The binder covers a largely hydrophobic surface on a stalk domain-containing protein from Paenibacillus. Side chains from both helices and strands form this patch, with lysines and an aspartate around its edge.

The target sequence is: MYNDKSLIYTHQPAFLGVNDLLYCPVKDLATALGAGISLKERQVVLSLKNKQTTVDLDSKDVLIQDGVVYVPVKAIVLKLGF

The starting design, a 73-residue minibinder, is: SDDDEDDREILFKLMDIIVDTFKKFVKNDKRVKKLYIKLKKIIEEYKNKKPSLKEVAALVLELVDIIEDFFSS

Structure prediction before any mutation:
């Protein structure tokens, strides 16, 4: 079952509004940033030039829906440290 | 520097993607159309100011906050 906001399929990242946060598939966010993405030990690693951050799949801030990993957009931008 | 310029371009591209996706999410809503126009104008005005990388990163966070606040209202 999808919440009504997850039904938006576009050529762009699909957004979800959950707990007043804007969520995006981590894979699509990586594509938008031009970041490399990998999975190791239940952590997703985002790599962009000299920037790197990890996302723990077991974190309460991560939503997994139909095999898609969603992350809060703001948190990822903050953690990458632009 | 060239690294900062690349990062600014990435972040402006991300902002455009976020705002365009937001518009598609709630099409035919007059409030969303007004907000979309405002956000696109803010992005363009910021581009013309030749902002620092930190200022562009702060704009991304502000833009996401505005969208999140819209859904909370």
């Amino acid at each position: 079952m999808y919440n009504d906001k997850s039904l938006i399929y576009t050529h762009q990242p699909a957004f979800l509004g959950v707990n007043d946060l804007l969520y995006c598939p981590v894979k699509d966010l990586a594509t938008a940033l031009g970041a490399g993405i990998s999975l190791k030990e239940r952590q997703v690693v985002l790599s962009l030039k000299n920037k790197q951050t990890t996302v723990d799949l077991d974190s309460k801030d991560v939503l997994i829906q139909d095999g898609v990993v969603y992350v809060p957009v703001k948190a990822i931008v903050l953690k990458l440290g632009f | 520097s060239d690294d900062d310029e690349d990062d600014r371009e990435i972040l402006f591209k991300l902002m455009d993607i976020i705002v365009d996706t937001f518009k598609k999410f709630v099409k035919n809503d007059k409030r969303v159309k007004k907000l979309y126009i405002k956000l696109k104008k803010i992005i363009e005005e910021y581009k013309n100011k030749k902002p620092s990388l930190k200022e562009v990163a702060a704009l991304v966070l502000e833009l996401v906050d505005i969208i999140e606040d819209f859904f909370s209202s």

The binder lays its first and third helices across the patch. All the structures and binding effects below come from computer prediction, not from experiments at the bench. Substitutions are always in the binder, and each design is built on and compared with the best design so far, initially the starting sequence.

E68H is predicted to reduce affinity sharply. The original glutamate, on helix 3, lies against the target's L21 and L22 and hydrogen bonds to the L22 backbone. With histidine, the binder cannot be placed with confidence. A shorter, mostly neutral ring is probably a poor stand-in for a carboxylate accepting that bond.

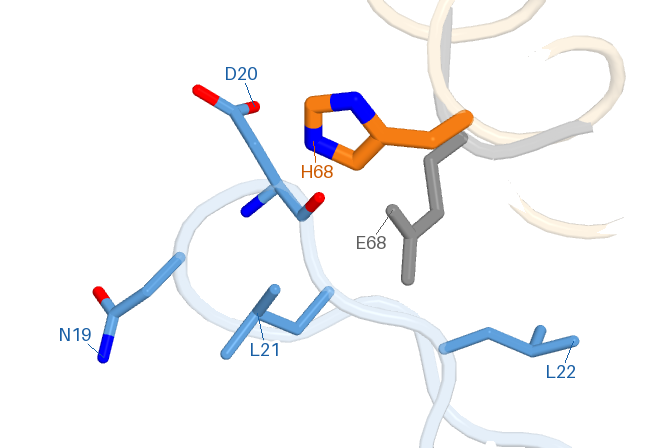
E68H overlaid on the earlier pose, with the old side chain in gray, the new one in orange and the target's N19, D20, L21 and L22 in blue. Only one of the repeated predictions is pictured each time, with dashes for its possible hydrogen bonds; a bond that most other predictions lack is treated as absent in the text.

With D20R and L61E, the modelled binder falls far short of the best design so far, and no reliable binding arrangement emerges. Binder D20, on helix 1, has no consistent partner, whereas L61, on helix 3, rests on the target's V77 and L78. Putting a charge against those greasy side chains is the likelier problem, though the substitutions are not tested separately.

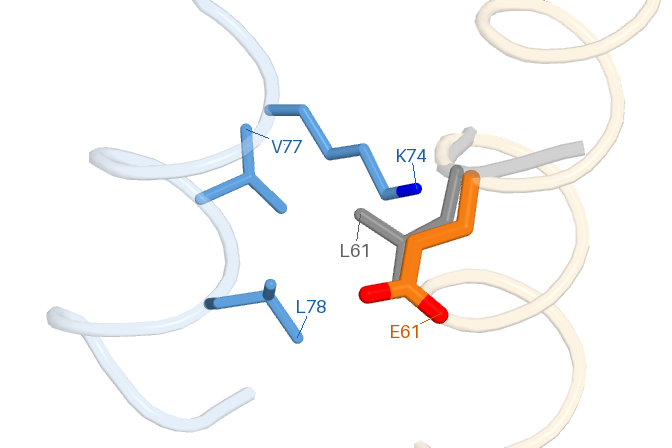
L61E superimposed on the earlier pose, beside the target's K74, V77 and L78.

For F25G with L53W, we'd expect much weaker binding. Again the binder's placement is uncertain. Glycine removes the helix 1 ring that touches the target's I8 and also tends to destabilize helices, while tryptophan adds bulk at a helix 3 position with no stable target contact. Either could be responsible.

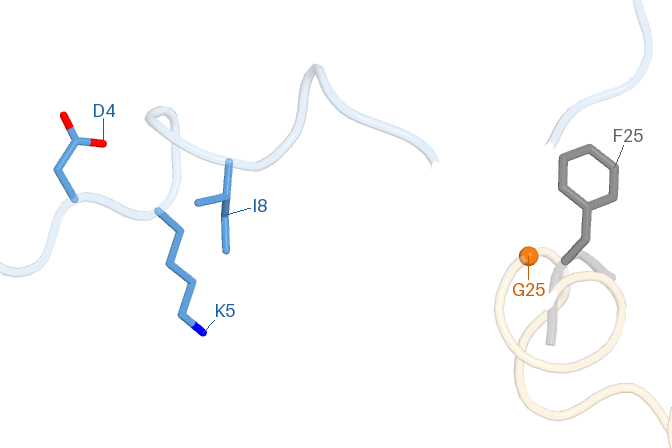
F25G with the target's D4, K5 and I8.

F71L is predicted to enhance affinity. The phenylalanine, near the end of helix 3, makes no lasting contact, and leucine only grazes the target's L22. However, binder E68 gains a salt bridge to the target's K74, so the smaller side chain may help indirectly by letting the helix settle. F71L is carried forward.

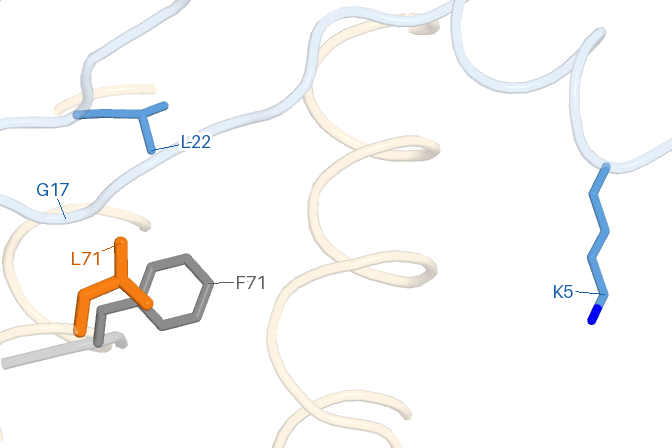
F71L with the target's K5, G17 and L22.

Given D6N and F22M, the binder underperforms the best design so far in the prediction. These helix 1 positions lose their faint contacts with the target's K49 and F15, respectively. Binder I18 and T21 also leave the target's F15, and binder I10 leaves its L48. New contacts form with the target's Q12, A14 and L16, but apparently do not compensate for the rearrangement.

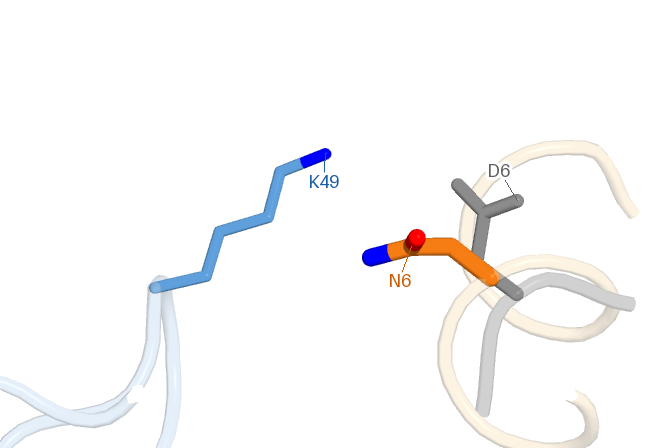
D6N near the target's K49.

For the L61F variant, expected binding is weaker. Phenylalanine meets the target's K74, V77 and L78 just as leucine does, so the contacts don't explain the drop. A rigid, flat ring may simply fit less well there.

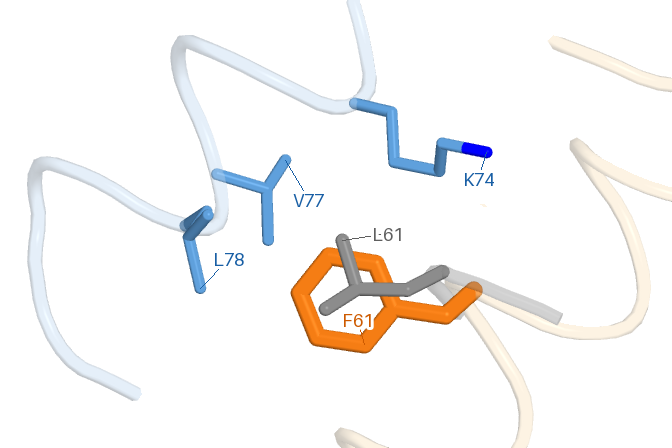
L61F beside the target's K74, V77 and L78.

Together, F22Y and S72E are predicted to cut affinity severely. Tyrosine gives up the light touch on the target's F15. At the end of helix 3, glutamate replaces a serine that just reaches the target's D20, bringing like charges together. Repulsion is plausible, but it can't be separated from the tyrosine's effect. Binder I10, L53 and E68 also lose contact with the target's L48, F82 and D20, respectively.

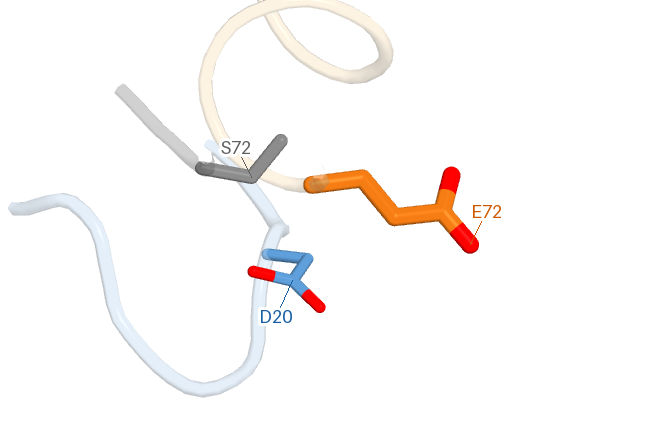
S72E next to the target's D20.

With K13R and V60F, the binder is predicted to outperform the best design so far. On helix 1, arginine hydrogen bonds to the backbone of the target's A32, where lysine had no regular partner. On helix 3, phenylalanine keeps valine's contact with the target's V77 and offers more hydrophobic surface. Binder I10 gains the target's F82 and binder L14 its L29, although binder L53 and L61 lose F82 and V77, respectively. Either substitution could account for the gain, and both are kept.

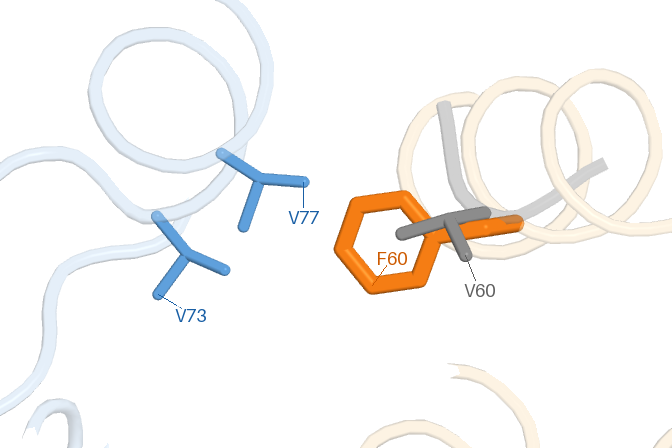
V60F with the target's V73 and V77.

For I10Q, we'd expect binding to be far weaker. This helix 1 isoleucine nestles among the target's L33, L48 and F82, while glutamine touches only its A32. The salt bridge from binder E68 to the target's K74 disappears too. A polar amide seems badly suited to this hydrophobic cluster.

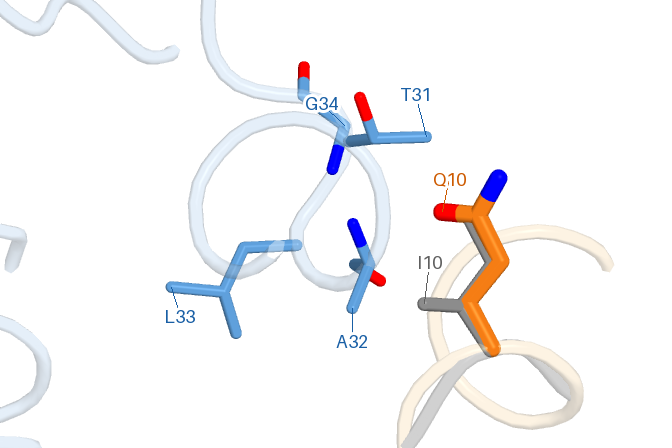
I10Q with the target's T31, A32, L33 and G34, the old binder overlaid on the new pose.

T21Q is predicted to leave affinity about where it is. Threonine, on helix 1, touches the target's F15, and the longer glutamine extends to its Q12 and P13 as well. The extra reach brings no clear benefit, so threonine stays for now.

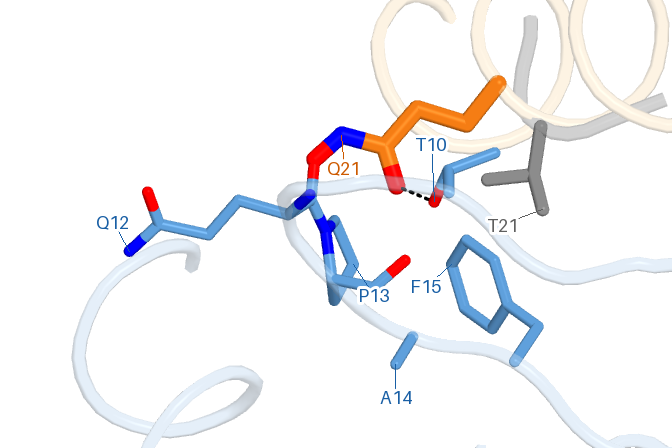
T21Q with the target's T10, Q12, P13, A14 and F15.

With L11Y, the modelled binder does far worse than the best design so far. Tyrosine still meets the target's F82 from helix 1, but the surroundings shift. Binder L14 moves from the target's L29 to its L33, binder V64 loses the target's L22, and binder E68 loses its salt bridge to the target's K74. The larger ring may be pushing the helices out of position.

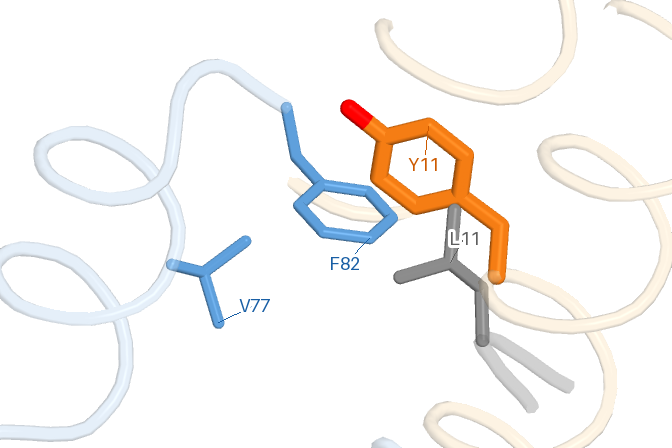
L11Y beside the target's V77 and F82.

For I18L with T21Q, expected binding is on par with the best design so far. Both helix 1 positions touch the target's F15 before and after. Since T21Q alone is also neutral, leucine and isoleucine look roughly interchangeable at binder position 18. This design is not adopted.

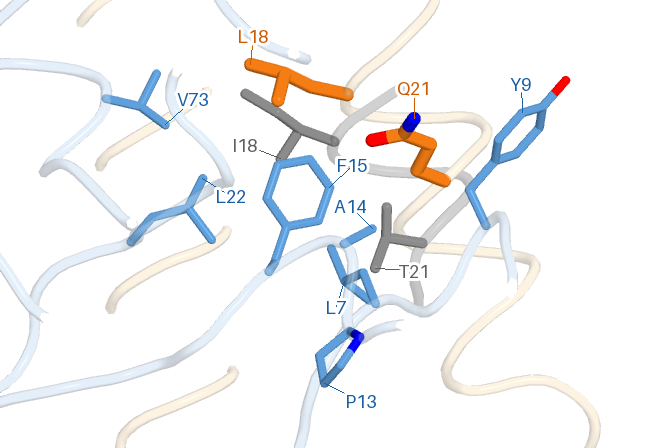
I18L and T21Q with the target's L7, Y9, P13, A14, F15, L22 and V73.

D6R and I10V together are predicted to lower affinity. Arginine puts a positive charge near the target's K49, which aspartate had lightly touched. Valine retains the target's L33 and F82 but no longer reaches its L48, and binder R13 loses its hydrogen bond to the target's A32. Both repulsion and a less well filled cluster could contribute.

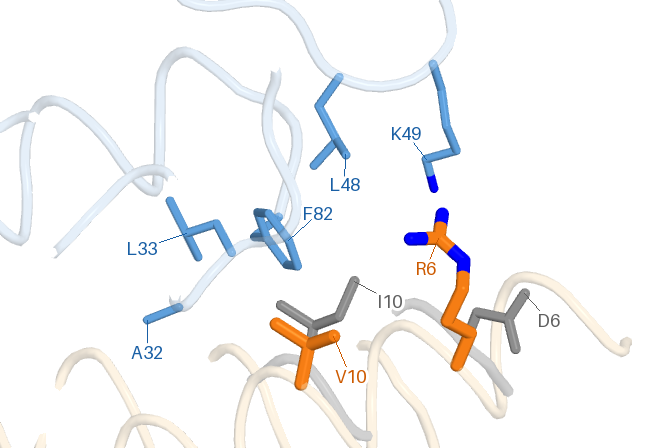
D6R and I10V with the target's A32, L33, L48, K49 and F82.

Carrying L11W and D65Q, the binder is predicted to trail the best design so far by a wide margin, with no trustworthy docked structure. Tryptophan puts a large ring where leucine meets the target's F82, echoing L11Y. Glutamine removes the helix 3 charge that pairs with the target's K74. The share of each is unknown.

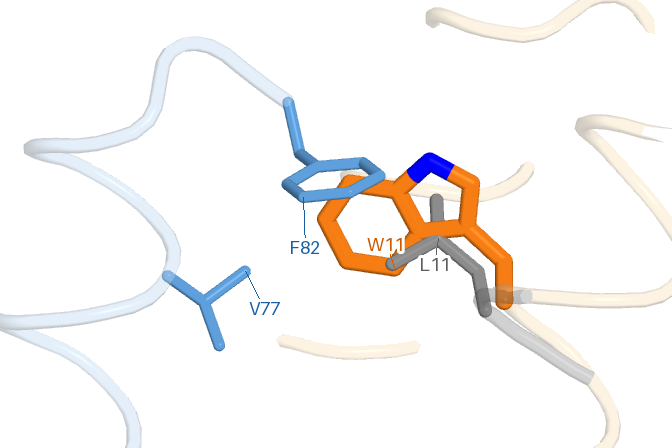
L11W laid over the earlier pose, near the target's V77 and F82.

For D7V with F60L, we'd expect substantially weaker binding. Valine, on helix 1, still touches the target's K49 and F82 but cannot form aspartate's salt bridge to K49. Leucine keeps the target's V77 with a smaller side chain. Binder I10 loses the target's L48 and F82, and binder R13 its hydrogen bond. Fresh contacts from binder L14, A57 and L61 apparently don't make up for this, and neither substitution can be singled out.

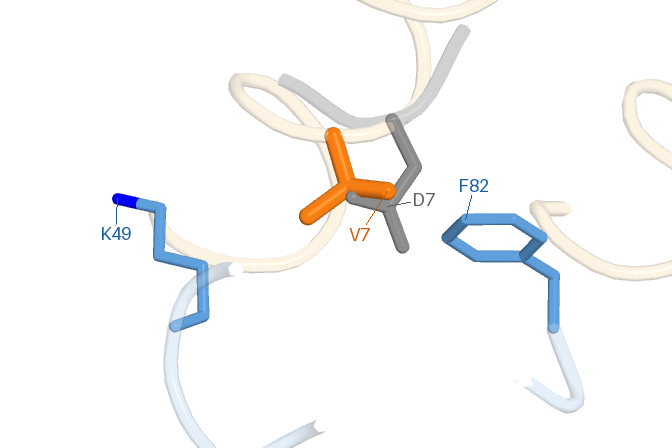
D7V with the target's K49 and F82.

L14V is predicted to reduce affinity. Leucine reaches from helix 1 to the target's L29, whereas valine touches its A32 and L33 instead. The side chain is still hydrophobic, so the lost reach, or valine's lower helix propensity, is the likely cost.

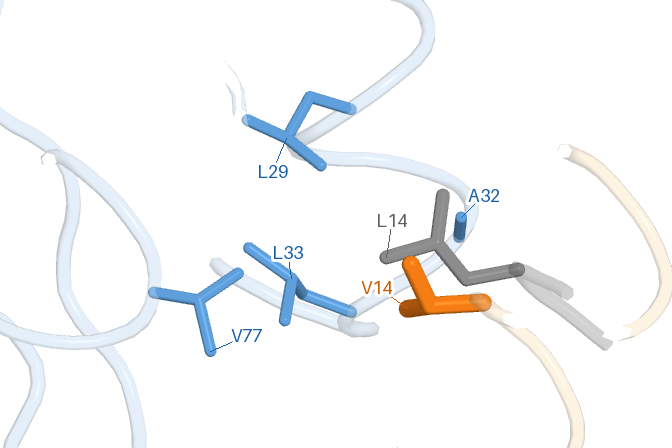
L14V with the target's L29, A32, L33 and V77.

With I67G, the binder ranks far below the best design so far in the prediction, and its position on the target becomes uncertain. Isoleucine helps cover the target's L22. Glycine offers no side chain for that job and may also loosen helix 3.

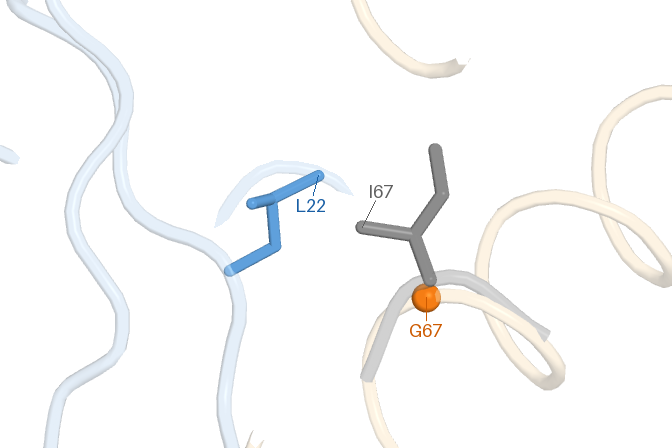
I67G beside the target's L22.

For T21Q with A57L, we'd expect stronger binding. Glutamine keeps threonine's contact with the target's F15. On helix 3, leucine sits against the target's F82, which alanine only brushes. Because T21Q alone is neutral on this same background, the added hydrophobic contact from A57L is the probable source of the gain. Both substitutions are carried forward.

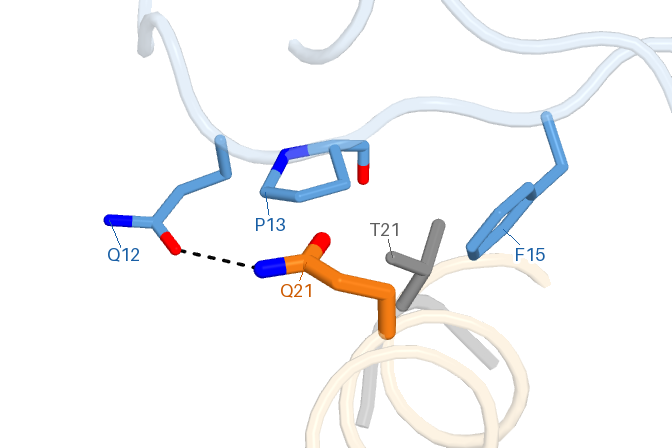
T21Q with the target's Q12, P13 and F15.

F25Y is predicted to roughly preserve affinity. Phenylalanine by now only skims the target's F15, while tyrosine lies against its I8 and hydrogen bonds to the backbone of its I8 and T10. These bonds may do little more than replace ones to water. Phenylalanine is retained.

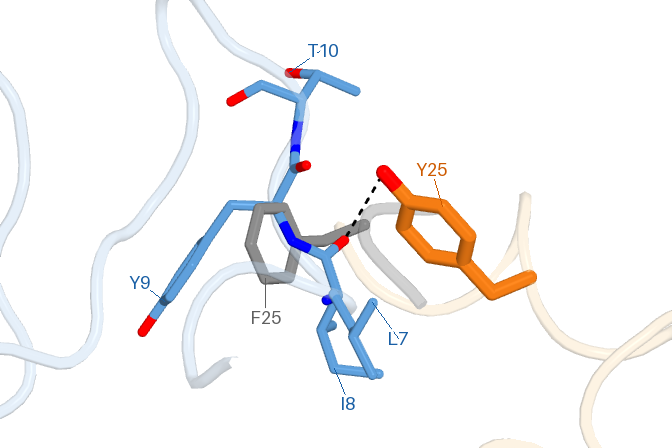
F25Y with the target's L7, I8, Y9 and T10, the old binder superimposed on the new pose.

The best design overall carries K13R, T21Q, A57L, V60F and F71L. It is predicted to bind far better than the starting design, and its interface is modelled with confidence.

Its sequence is: SDDDEDDREILFRLMDIIVDQFKKFVKNDKRVKKLYIKLKKIIEEYKNKKPSLKEVLALFLELVDIIEDFLSS

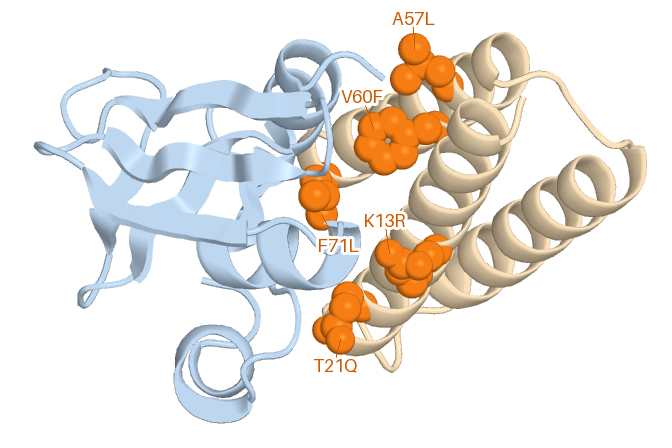
The final complex, with the target in pale blue, the binder in pale orange and the side chains that differ from the start as orange spheres.

For this target, the predictions favor hydrophobic side chains of the right size along both binder helices. On helix 1, that means isoleucine at 10 for the target's L33, L48 and F82, leucine at 11 for its F82, and leucine at 14 for its L29. Either isoleucine or leucine at 18 serves the target's F15, and threonine or glutamine is tolerated at 21. On helix 3, they favor leucine at 57 for the target's F82, leucine at 61 for its K74 and L78, and isoleucine at 67 alongside binder V64 for its L22. Leucine is preferred to phenylalanine at 71. Phenylalanine at 60, on the target's V77, and arginine at 13, bonded to its A32 backbone, are supported as a pair.

Around that core, the predictions favor complementary charge. Binder E68 has the clearest support, engaging both the target's L22 backbone and its K74. In the final model, binder D6, D7 and D65 pair with the target's K49, K51 and K74, respectively, and binder S72 hydrogen bonds to its D20, though these positions were only changed in combination with others.

The predictions argue against a polar residue at binder position 10, aromatic rings at 11 or 61, a shorter side chain at 14, glycine at 67 and histidine at 68. With less certainty, they also discourage a charge at 61 and like charges facing the target's K49 or D20. Extra contacts from binder positions 21 and 25 bring no predicted gain by themselves.